# Fitting a minibinder to a nitrogen regulatory IIA protein

How can a small helical protein cover a surface where oily side chains, charged groups and exposed backbone lie side by side? Burying nonpolar surface is generally favorable, but polar groups that lose their water need new partners. This is the problem posed by a site on the nitrogen regulatory IIA protein of Rhodopseudomonas palustris.

Target sequence: MVIGDILLPAHVVVGLRCSDRAQLISELSSIASKTVALSQGLLSGRLLERERLGSTGVGDGVAIPHARFEKLAQPFALFARLQQPIDFDAIDGKTVDLVFLLLLPAASSREQLPLLASVARHLRQQAIARELRAAADASTAFQVLTRA

Starting binder, 76 residues in three helices: SAERQREIQARQSELMDRLVALYYAYDAARDDPGEVDRARRRARDAANELIAYREEEGGDDQAEAGLKKFVRKLDQ

Predicted starting complex, target first:
Amino acid sequence: MVIGDILLPAHVVVGLRCSDRAQLISELSSIASKTVALSQGLLSGRLLERERLGSTGVGDGVAIPHARFEKLAQPFALFARLQQPIDFDAIDGKTVDLVFLLLLPAASSREQLPLLASVARHLRQQAIARELRAAADASTAFQVLTRA
Amino acid sequence: SAERQREIQARQSELMDRLVALYYAYDAARDDPGEVDRARRRARDAANELIAYREEEGGDDQAEAGLKKFVRKLDQ
Repeated sequence: MVIGDILLPAHVVVGLRCSDRAQLISELSSIASKTVALSQGLLSGRLLERERLGSTGVGDGVAIPHARFEKLAQPFALFARLQQPIDFDAIDGKTVDLVFLLLLPAASSREQLPLLASVARHLRQQAIARELRAAADASTAFQVLTRA
Repeated sequence: SAERQREIQARQSELMDRLVALYYAYDAARDDPGEVDRARRRARDAANELIAYREEEGGDDQAEAGLKKFVRKLDQ
């Protein structure tokens, strides 16, 4: 399973404004709730619960907020480039401006680790991150994200 | 030299990718008493390897402080 299998062009946002991690998770949950049959409150609550176990900021300005959901049939992905970097308590202490949300079915635990690791590796590549930060619009960012 | 700096950055990125993968494995093992201690130790060892490499090569103080904080949090 690769990024292009789970990310739709409509779920790429460039220039998302938020002031902190909680507001970011709330905004991403609101967007996701328009596609998945789960409320914004359930999505944001579970994502924040997961975040409290340990930051999902994986370094070099990248975060991958994620959580498992019982009533989710397939993964849902949403990418956001933030208008300004925010504190995320990332593992390298750096602020975050590239965010990849993953909502994961509770039943598919074996596939989650390869997917999470592959997303992190792709977004942390210097050339990819540079192109995402420079992308003029969501279509360009989507092409960079789904590049093999 | 610029080439040496690219090599250092590539190695740091490789070590970070490994740390991230092990951190995700630890996260998946949180509710498994038979696996959680080993997974935590693997993530800690990977973080310490990256810290040591950055200290040897004159790394970024902010990133080093962040990694040390991460290691302390793994013990909680």

A computer model judges how each mutant affects binding, so structures and outcomes alike are predictions, not measurements. Each mutant is built from, and compared with, the best design so far. Target residues are identified as such; all others belong to the binder.

## Arg30His and Leu67Thr

Q: What follows from Arg30His in helix 1 and Leu67Thr in helix 3?

A: Computed binding goes down. Arg30 rests against target Leu53 and hydrogen-bonds to its backbone, whereas histidine makes no lasting contact. Thr67 preserves the backbone hydrogen bond to target Ile91, so position 30 is the likelier cause, though neither replacement is tested alone.

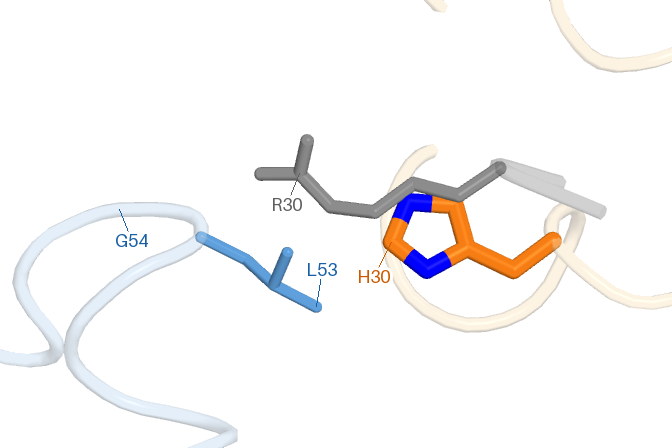
Arg30His near target Leu53 and Gly54, with the old side chain gray, the new one orange and target residues blue. The close-ups each come from a single predicted structure, whose polar contacts are dashed; the text goes by what most predictions agree on, which may be fewer bonds.

## Tyr24Phe

Q: Does removing a hydroxyl from helix 1, through Tyr24Phe, matter?

A: Predicted affinity increases greatly, and the replacement is carried forward. Tyrosine lies against target His66, Leu116 and Ala117; phenylalanine trades the last of these for target Val58. This largely nonpolar patch probably suits a ring with no hydroxyl to strip of water.

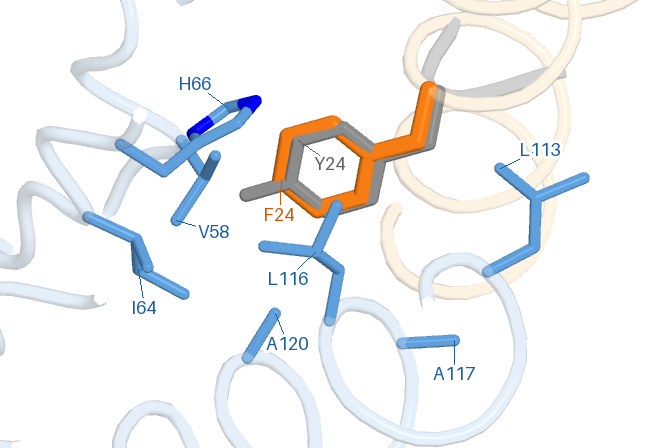
Tyr24Phe among target Val58, Ile64, His66, Leu116 and Ala117.

## Asp17Asn

Q: What happens when Asp17Asn removes a charge from helix 1?

A: Computed binding is essentially unchanged, and the mutant is set aside. Aspartate forms salt bridges with target Arg121 and Arg124. Asparagine still touches the former and hydrogen-bonds to the latter, which may be compensation enough.

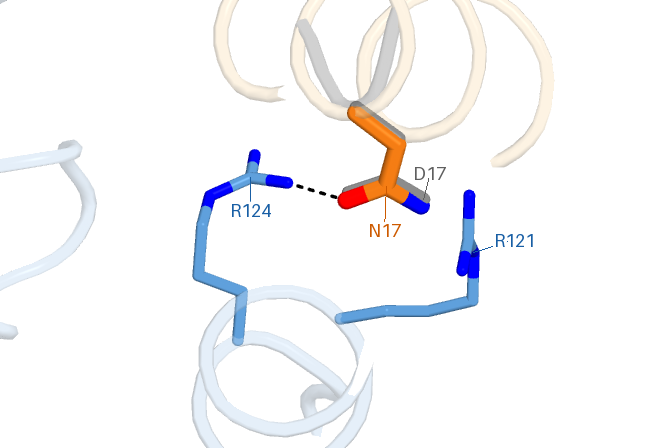
Asp17Asn beside target Arg121 and Arg124.

## Met16Gln

Q: How does a polar side chain fare in helix 1, with Met16Gln?

A: Predicted affinity holds level, and Met16 stays. Glutamine gives up contact with target Ile91, remains against target Arg124 and hydrogen-bonds to the backbone of target Val58. The exchange appears roughly even.

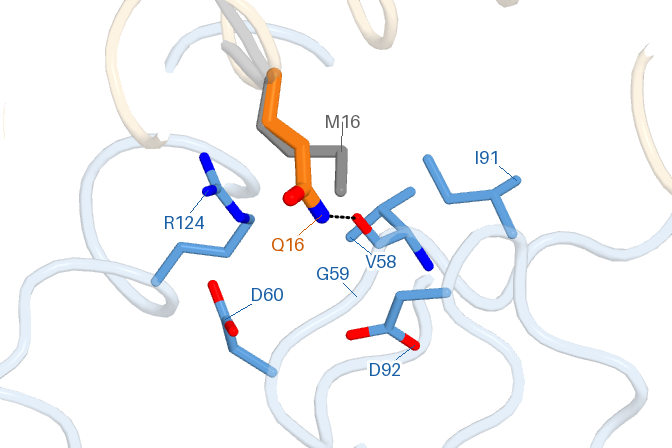
Met16Gln near target Val58, Ile91 and Arg124.

## Phe24Ala and Ala63Ile

Q: What if Phe24Ala shrinks one side chain while Ala63Ile enlarges another, in helix 3?

A: The pair is predicted to destabilize the complex severely. Alanine cannot reach target Val58, His66 or Leu116, probably leaving a hollow where the ring sat. Ile63 gains contact with target Asp92 and Lys94, apparently too little to compensate.

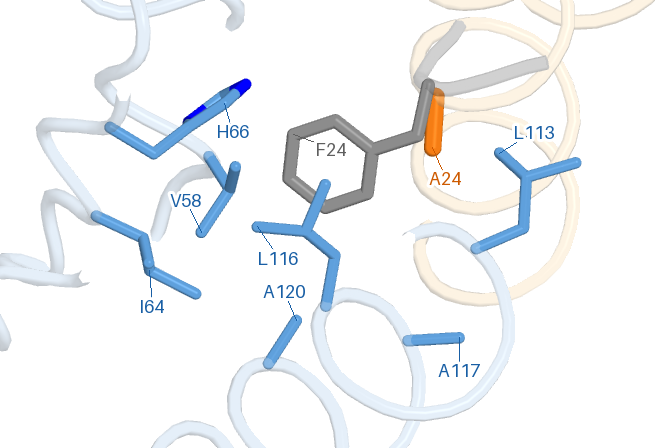
Phe24Ala facing target Val58, His66, Leu113 and Leu116.

## Asp17Asn, Tyr26Phe, Ala28Phe and Ala43Val

Q: How do Asp17Asn, Tyr26Phe and Ala28Phe in helix 1 combine with Ala43Val in helix 2?

A: Computed binding goes up, and all four are kept. Ala28 contacts target Leu113, while the larger Phe28 reaches target Gln112 and Leu116. Asn17 again swaps salt bridges for a hydrogen bond, and positions 26 and 43 make no lasting contact. The added packing is a tempting explanation, but this mutant cannot isolate it.

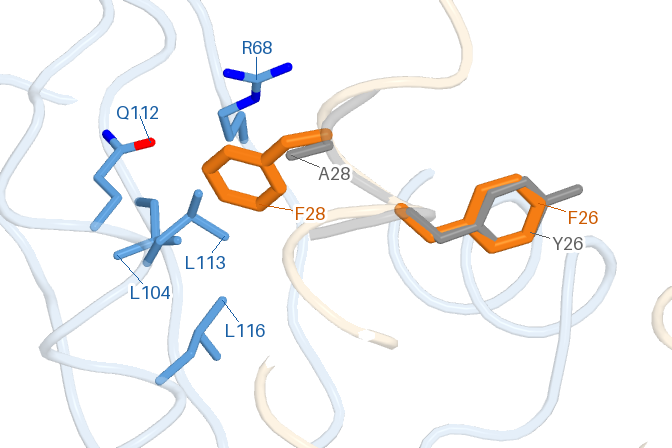
Ala28Phe and Tyr26Phe, shown with target Arg68, Gln112, Leu113 and Leu116.

## Phe24Leu, Asp27Glu, Arg30Ile and Leu67Met

Q: Where do Phe24Leu, Asp27Glu, Arg30Ile and Leu67Met take the design?

A: It is less likely to bind, by the model. Leu24 loses the ring's contacts with target Val58 and His66, Ile30 lets go of target Leu53, and Met67 lacks the backbone bond to target Ile91. Glu27 adds a salt bridge to target Arg68, but the losses seem to outweigh it.

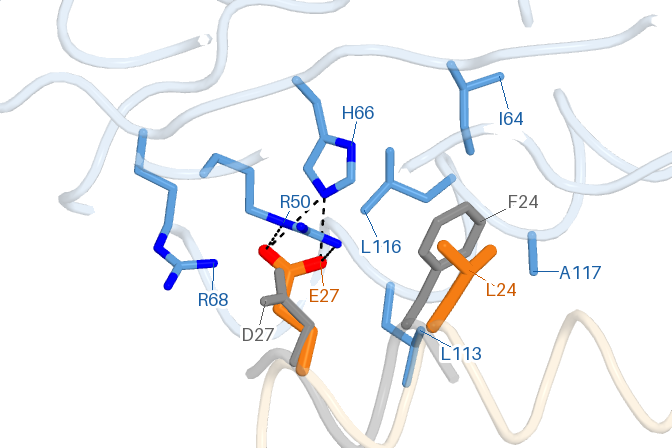
Phe24Leu and Asp27Glu with target Arg50, His66, Arg68 and Leu116.

## Asp27Leu and Gln62Met

Q: What comes of making two polar positions nonpolar, with Asp27Leu and Gln62Met?

A: Predicted affinity decreases. Leucine cannot reproduce Asp27's salt bridge to target Arg50 or its hydrogen bond to target His66. In helix 3, Met62 loses glutamine's bond to the backbone of target Gly93, while the links from Leu67 to target Ile91 and Lys69 to target Asp89 also disappear. These target groups probably need polar partners.

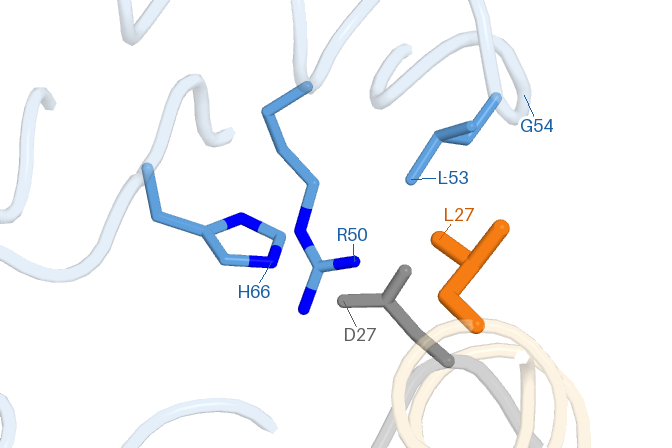
Asp27Leu near target Arg50, Gly54 and His66.

## Glu14Gln and Val20Phe

Q: How does helix 1 respond to Glu14Gln with Val20Phe?

A: Computed binding goes down sharply. Gln14 loses a salt bridge to target Arg121. Phe20 retains valine's contact with target Val58 and adds target Ile91, but Phe24 no longer meets that target valine. The new ring may crowd its neighbor, though the lost charge could also matter.

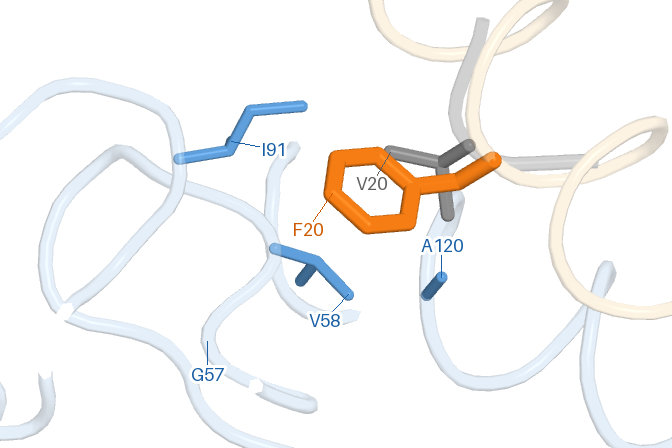
Val20Phe beside target Val58, Ile91 and Ala120.

## Gln12Lys and Arg54His

Q: What is the effect of Gln12Lys in helix 1 and Arg54His in helix 2?

A: The pair is expected to help, and this mutant becomes the best design so far. Neither position contacts the target consistently, before or after, so the contacts do not explain the gain.

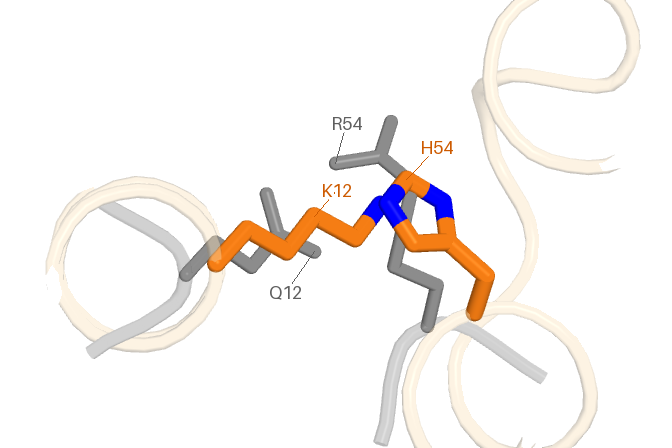
Gln12Lys and Arg54His, with no target residue near enough to draw.

## Met16Glu, Ala21Leu, Phe28Glu and Asp31Gln

Q: What results from Met16Glu, Ala21Leu and Phe28Glu, plus Asp31Gln in the following loop?

A: The set is expected to hurt. Glu16 and Glu28 form salt bridges with target Arg124 and Arg68, respectively, but surrender nonpolar contacts, and Glu16 approaches the like charge of target Asp60. Leu21 meets target Leu113, while Gln31 has no steady partner. Hydrogen bonds from Tyr23 to target Gly54 and Asp27 to target His66 also vanish, so the new charge pairs may come at too high a price.

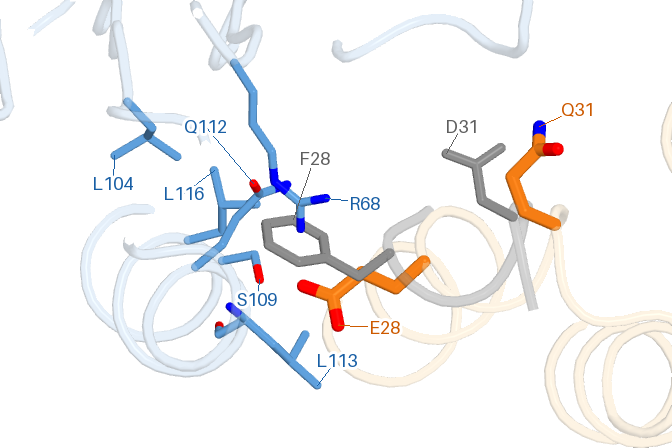
Phe28Glu and Asp31Gln near target Arg68, Gln112, Leu113 and Leu116.

## Tyr23Leu, Phe24Val, Phe28Tyr and Ala63Ile

Q: What do Tyr23Leu, Phe24Val, Phe28Tyr and Ala63Ile do together?

A: Predicted affinity decreases steeply. Leu23 cannot make tyrosine's hydrogen bonds to the backbone of target Gly54 and Ser55, and Val24 covers much less of the nonpolar patch. These losses probably dominate Tyr28's new hydrogen bond to target Gln112 and Ile63's closer fit against target Asp92 and Lys94.

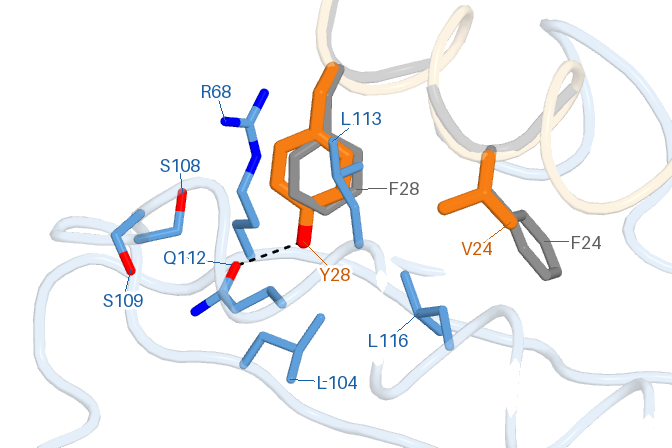
Phe28Tyr and Phe24Val with target Arg68, Gln112, Leu113 and Leu116.

## Phe28Ala

Q: What happens when Phe28Ala alone restores the starting residue?

A: Computed binding hardly moves, and Phe28 stays. Alanine keeps contact with target Leu113 but loses target Arg68, Gln112 and Leu116, and Asp27's bond to target His66 goes too. The ring therefore seems dispensable here, which cautions against crediting it with the earlier gain.

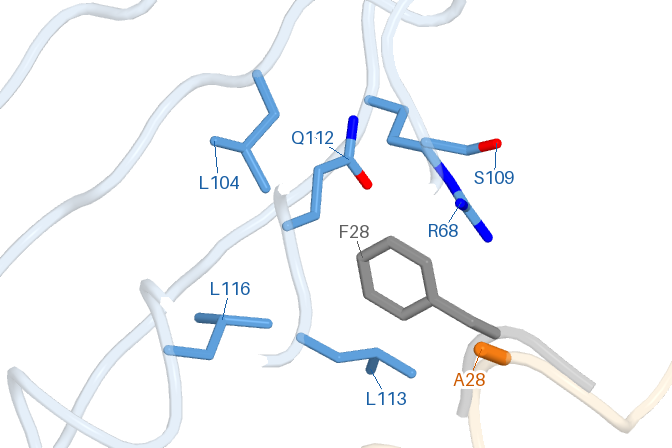
Phe28Ala facing target Arg68, Gln112, Leu113 and Leu116.

## Met16Tyr, Val20Leu, Ala63Phe and Lys73Ile

Q: How does the complex take Met16Tyr, Val20Leu, Ala63Phe and Lys73Ile?

A: They are predicted to destabilize it greatly. Tyr16 bonds to the backbone of target Val58, Leu20 reaches target Arg124 and Phe63 leans on target Asp92. However, Ile73 loses the salt bridge to target Asp89, Phe24 leaves target His66, and Arg30 loses its bond to target Leu53. Added bulk may shift how the binder sits.

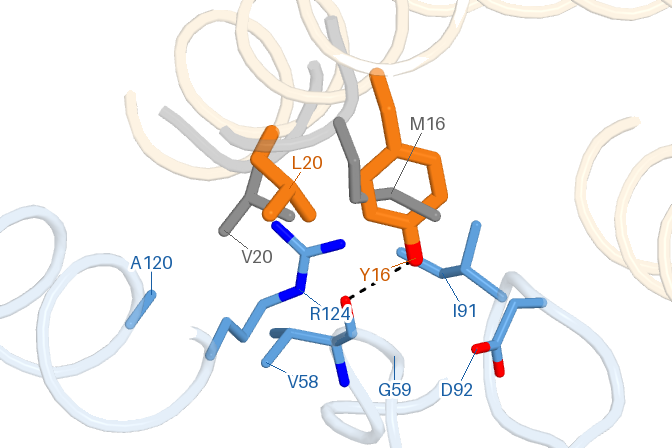
Met16Tyr and Val20Leu near target Val58, Ile91 and Arg124.

## Phe24Tyr, Ala25Gln, Asp27Ser and Phe28Ile

Q: What about Phe24Tyr, Ala25Gln, Asp27Ser and Phe28Ile, clustered in helix 1?

A: By the model, this mutant is less likely to bind. Tyr24 loses target Val58 and Ile64, and Ser27 cannot form the salt bridge to target Arg50. Gln25 and Ile28 both touch target Leu113. The result fits the earlier preference for phenylalanine at 24, although the causes are mixed.

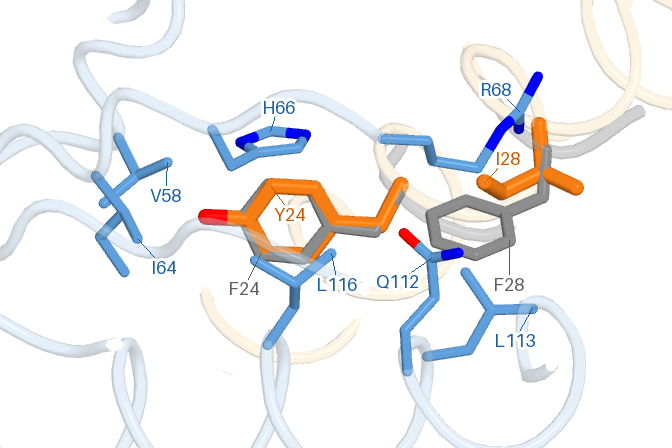
Phe24Tyr and Phe28Ile among target Val58, Ile64, His66 and Leu113.

## Ser13Ala and Lys73Tyr

Q: Do Ser13Ala in helix 1 and Lys73Tyr in helix 3 shift the balance?

A: Predicted affinity stays about the same, and neither is kept. Position 13 only grazes target Arg124 either way. Tyr73 exchanges the salt bridge to target Asp89 for contact with target Leu53 and Gly54, suggesting that this charge pair is replaceable.

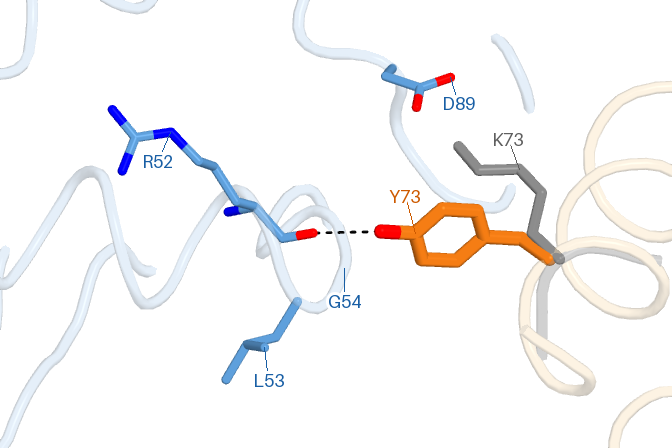
Lys73Tyr near target Leu53, Gly54 and Asp89.

## Asn17Asp, Asp27Glu, Phe28Val and Asp75Gly

Q: What is the net effect of Asn17Asp, Asp27Glu, Phe28Val and Asp75Gly?

A: Computed binding is about level, so the best design so far stands. Asp17 regains a salt bridge to target Arg124, and Glu27 pairs with target Arg50 and Arg68. Val28 touches target Ser109 and Leu113, while position 75, near the chain's end, has no lasting contact. Either acid seems acceptable at 27.

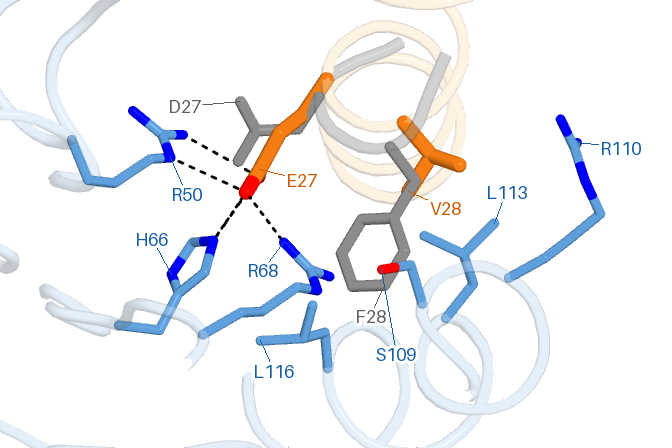
Phe28Val and Asp27Glu with target Arg50, Arg68, Ser109 and Leu113.

## Phe28Tyr, Asp31Glu, Ala63Ser and Leu67Tyr

Q: How does a mutant with Phe28Tyr, Asp31Glu, Ala63Ser and Leu67Tyr compare?

A: The model finds it about as likely to bind, and it is not retained. Tyr28 hydrogen-bonds to target Gln112, Glu31 pairs with target Arg68, and Tyr67 adds packing while keeping the backbone bond to target Ile91. Ser63 remains peripheral. Asp60 and Gln62 lose hold of target Lys94, perhaps cancelling the gains.

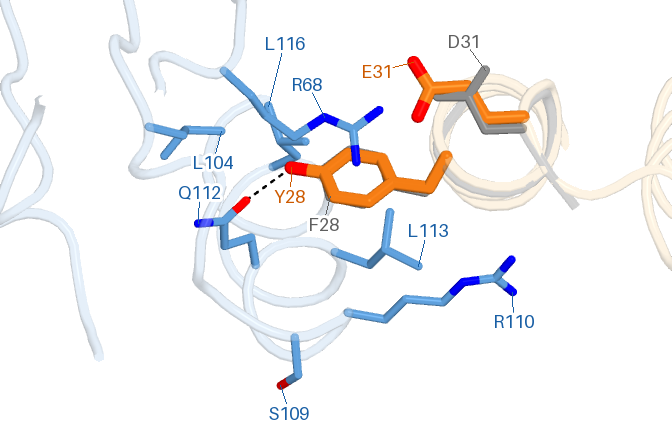
Phe28Tyr and Asp31Glu near target Arg68, Gln112 and Leu116.

## Val20Ile and Ala25Glu

Q: What do Val20Ile and Ala25Glu bring to helix 1?

A: Predicted affinity is much the same, and neither is adopted. Ile20 stays on target Val58 and reaches target Arg124, while Glu25 only brushes target Leu113, which alanine sits against. A modest enlargement at 20 appears tolerable.

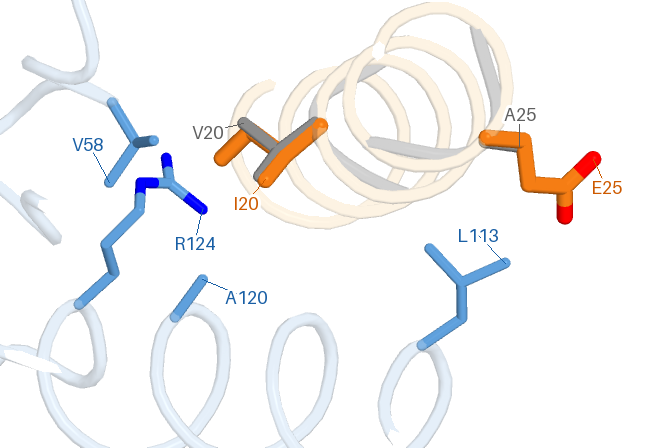
Val20Ile and Ala25Glu with target Val58, Leu113 and Arg124.

## The resulting design

The best design overall carries Gln12Lys, Asp17Asn, Tyr24Phe, Tyr26Phe, Ala28Phe, Ala43Val and Arg54His. Its computed binding is far above that of the start, and its interface is predicted with confidence.

Final sequence: SAERQREIQARKSELMNRLVALYFAFDFARDDPGEVDRARRRVRDAANELIAYHEEEGGDDQAEAGLKKFVRKLDQ

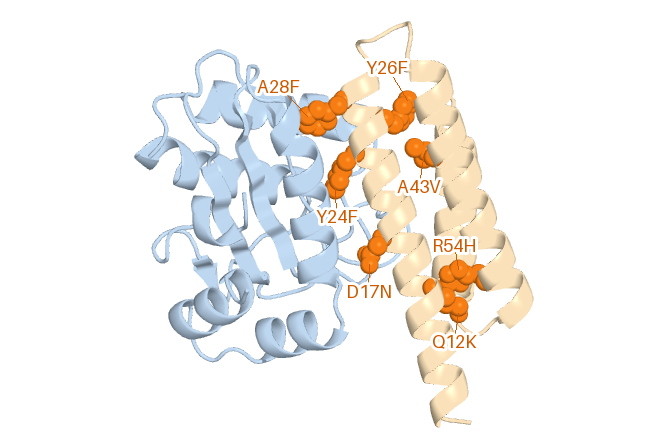
The final complex, with the target pale blue, the binder pale orange and side chains that differ from the start as orange spheres.

## What this target wants from a binder

Most clearly, the predictions favor phenylalanine at 24, against target Val58, Ile64, His66, Leu116 and Ala117. Tyrosine is much poorer in a direct comparison, and every mutant with a smaller residue there loses predicted affinity.

Evidence for the surrounding positions comes from combined replacements. It favors Tyr23 bonding to the backbone of target Gly54 and Ser55, an acid at 27 facing target Arg50, Arg30 reaching target Leu53, and valine or isoleucine at 20. Met16, Leu19 and Phe70 surround target Ile91, while Gln62 and the backbone of residue 67 hydrogen-bond to the same target loop.

Positions 17 and 28 accept varied side chains, and Gln16 and Tyr73 are tolerated. The predictions argue against crowding position 20, removing polar partners from the target's backbone, and giving up nonpolar packing around Phe24 for extra salt bridges.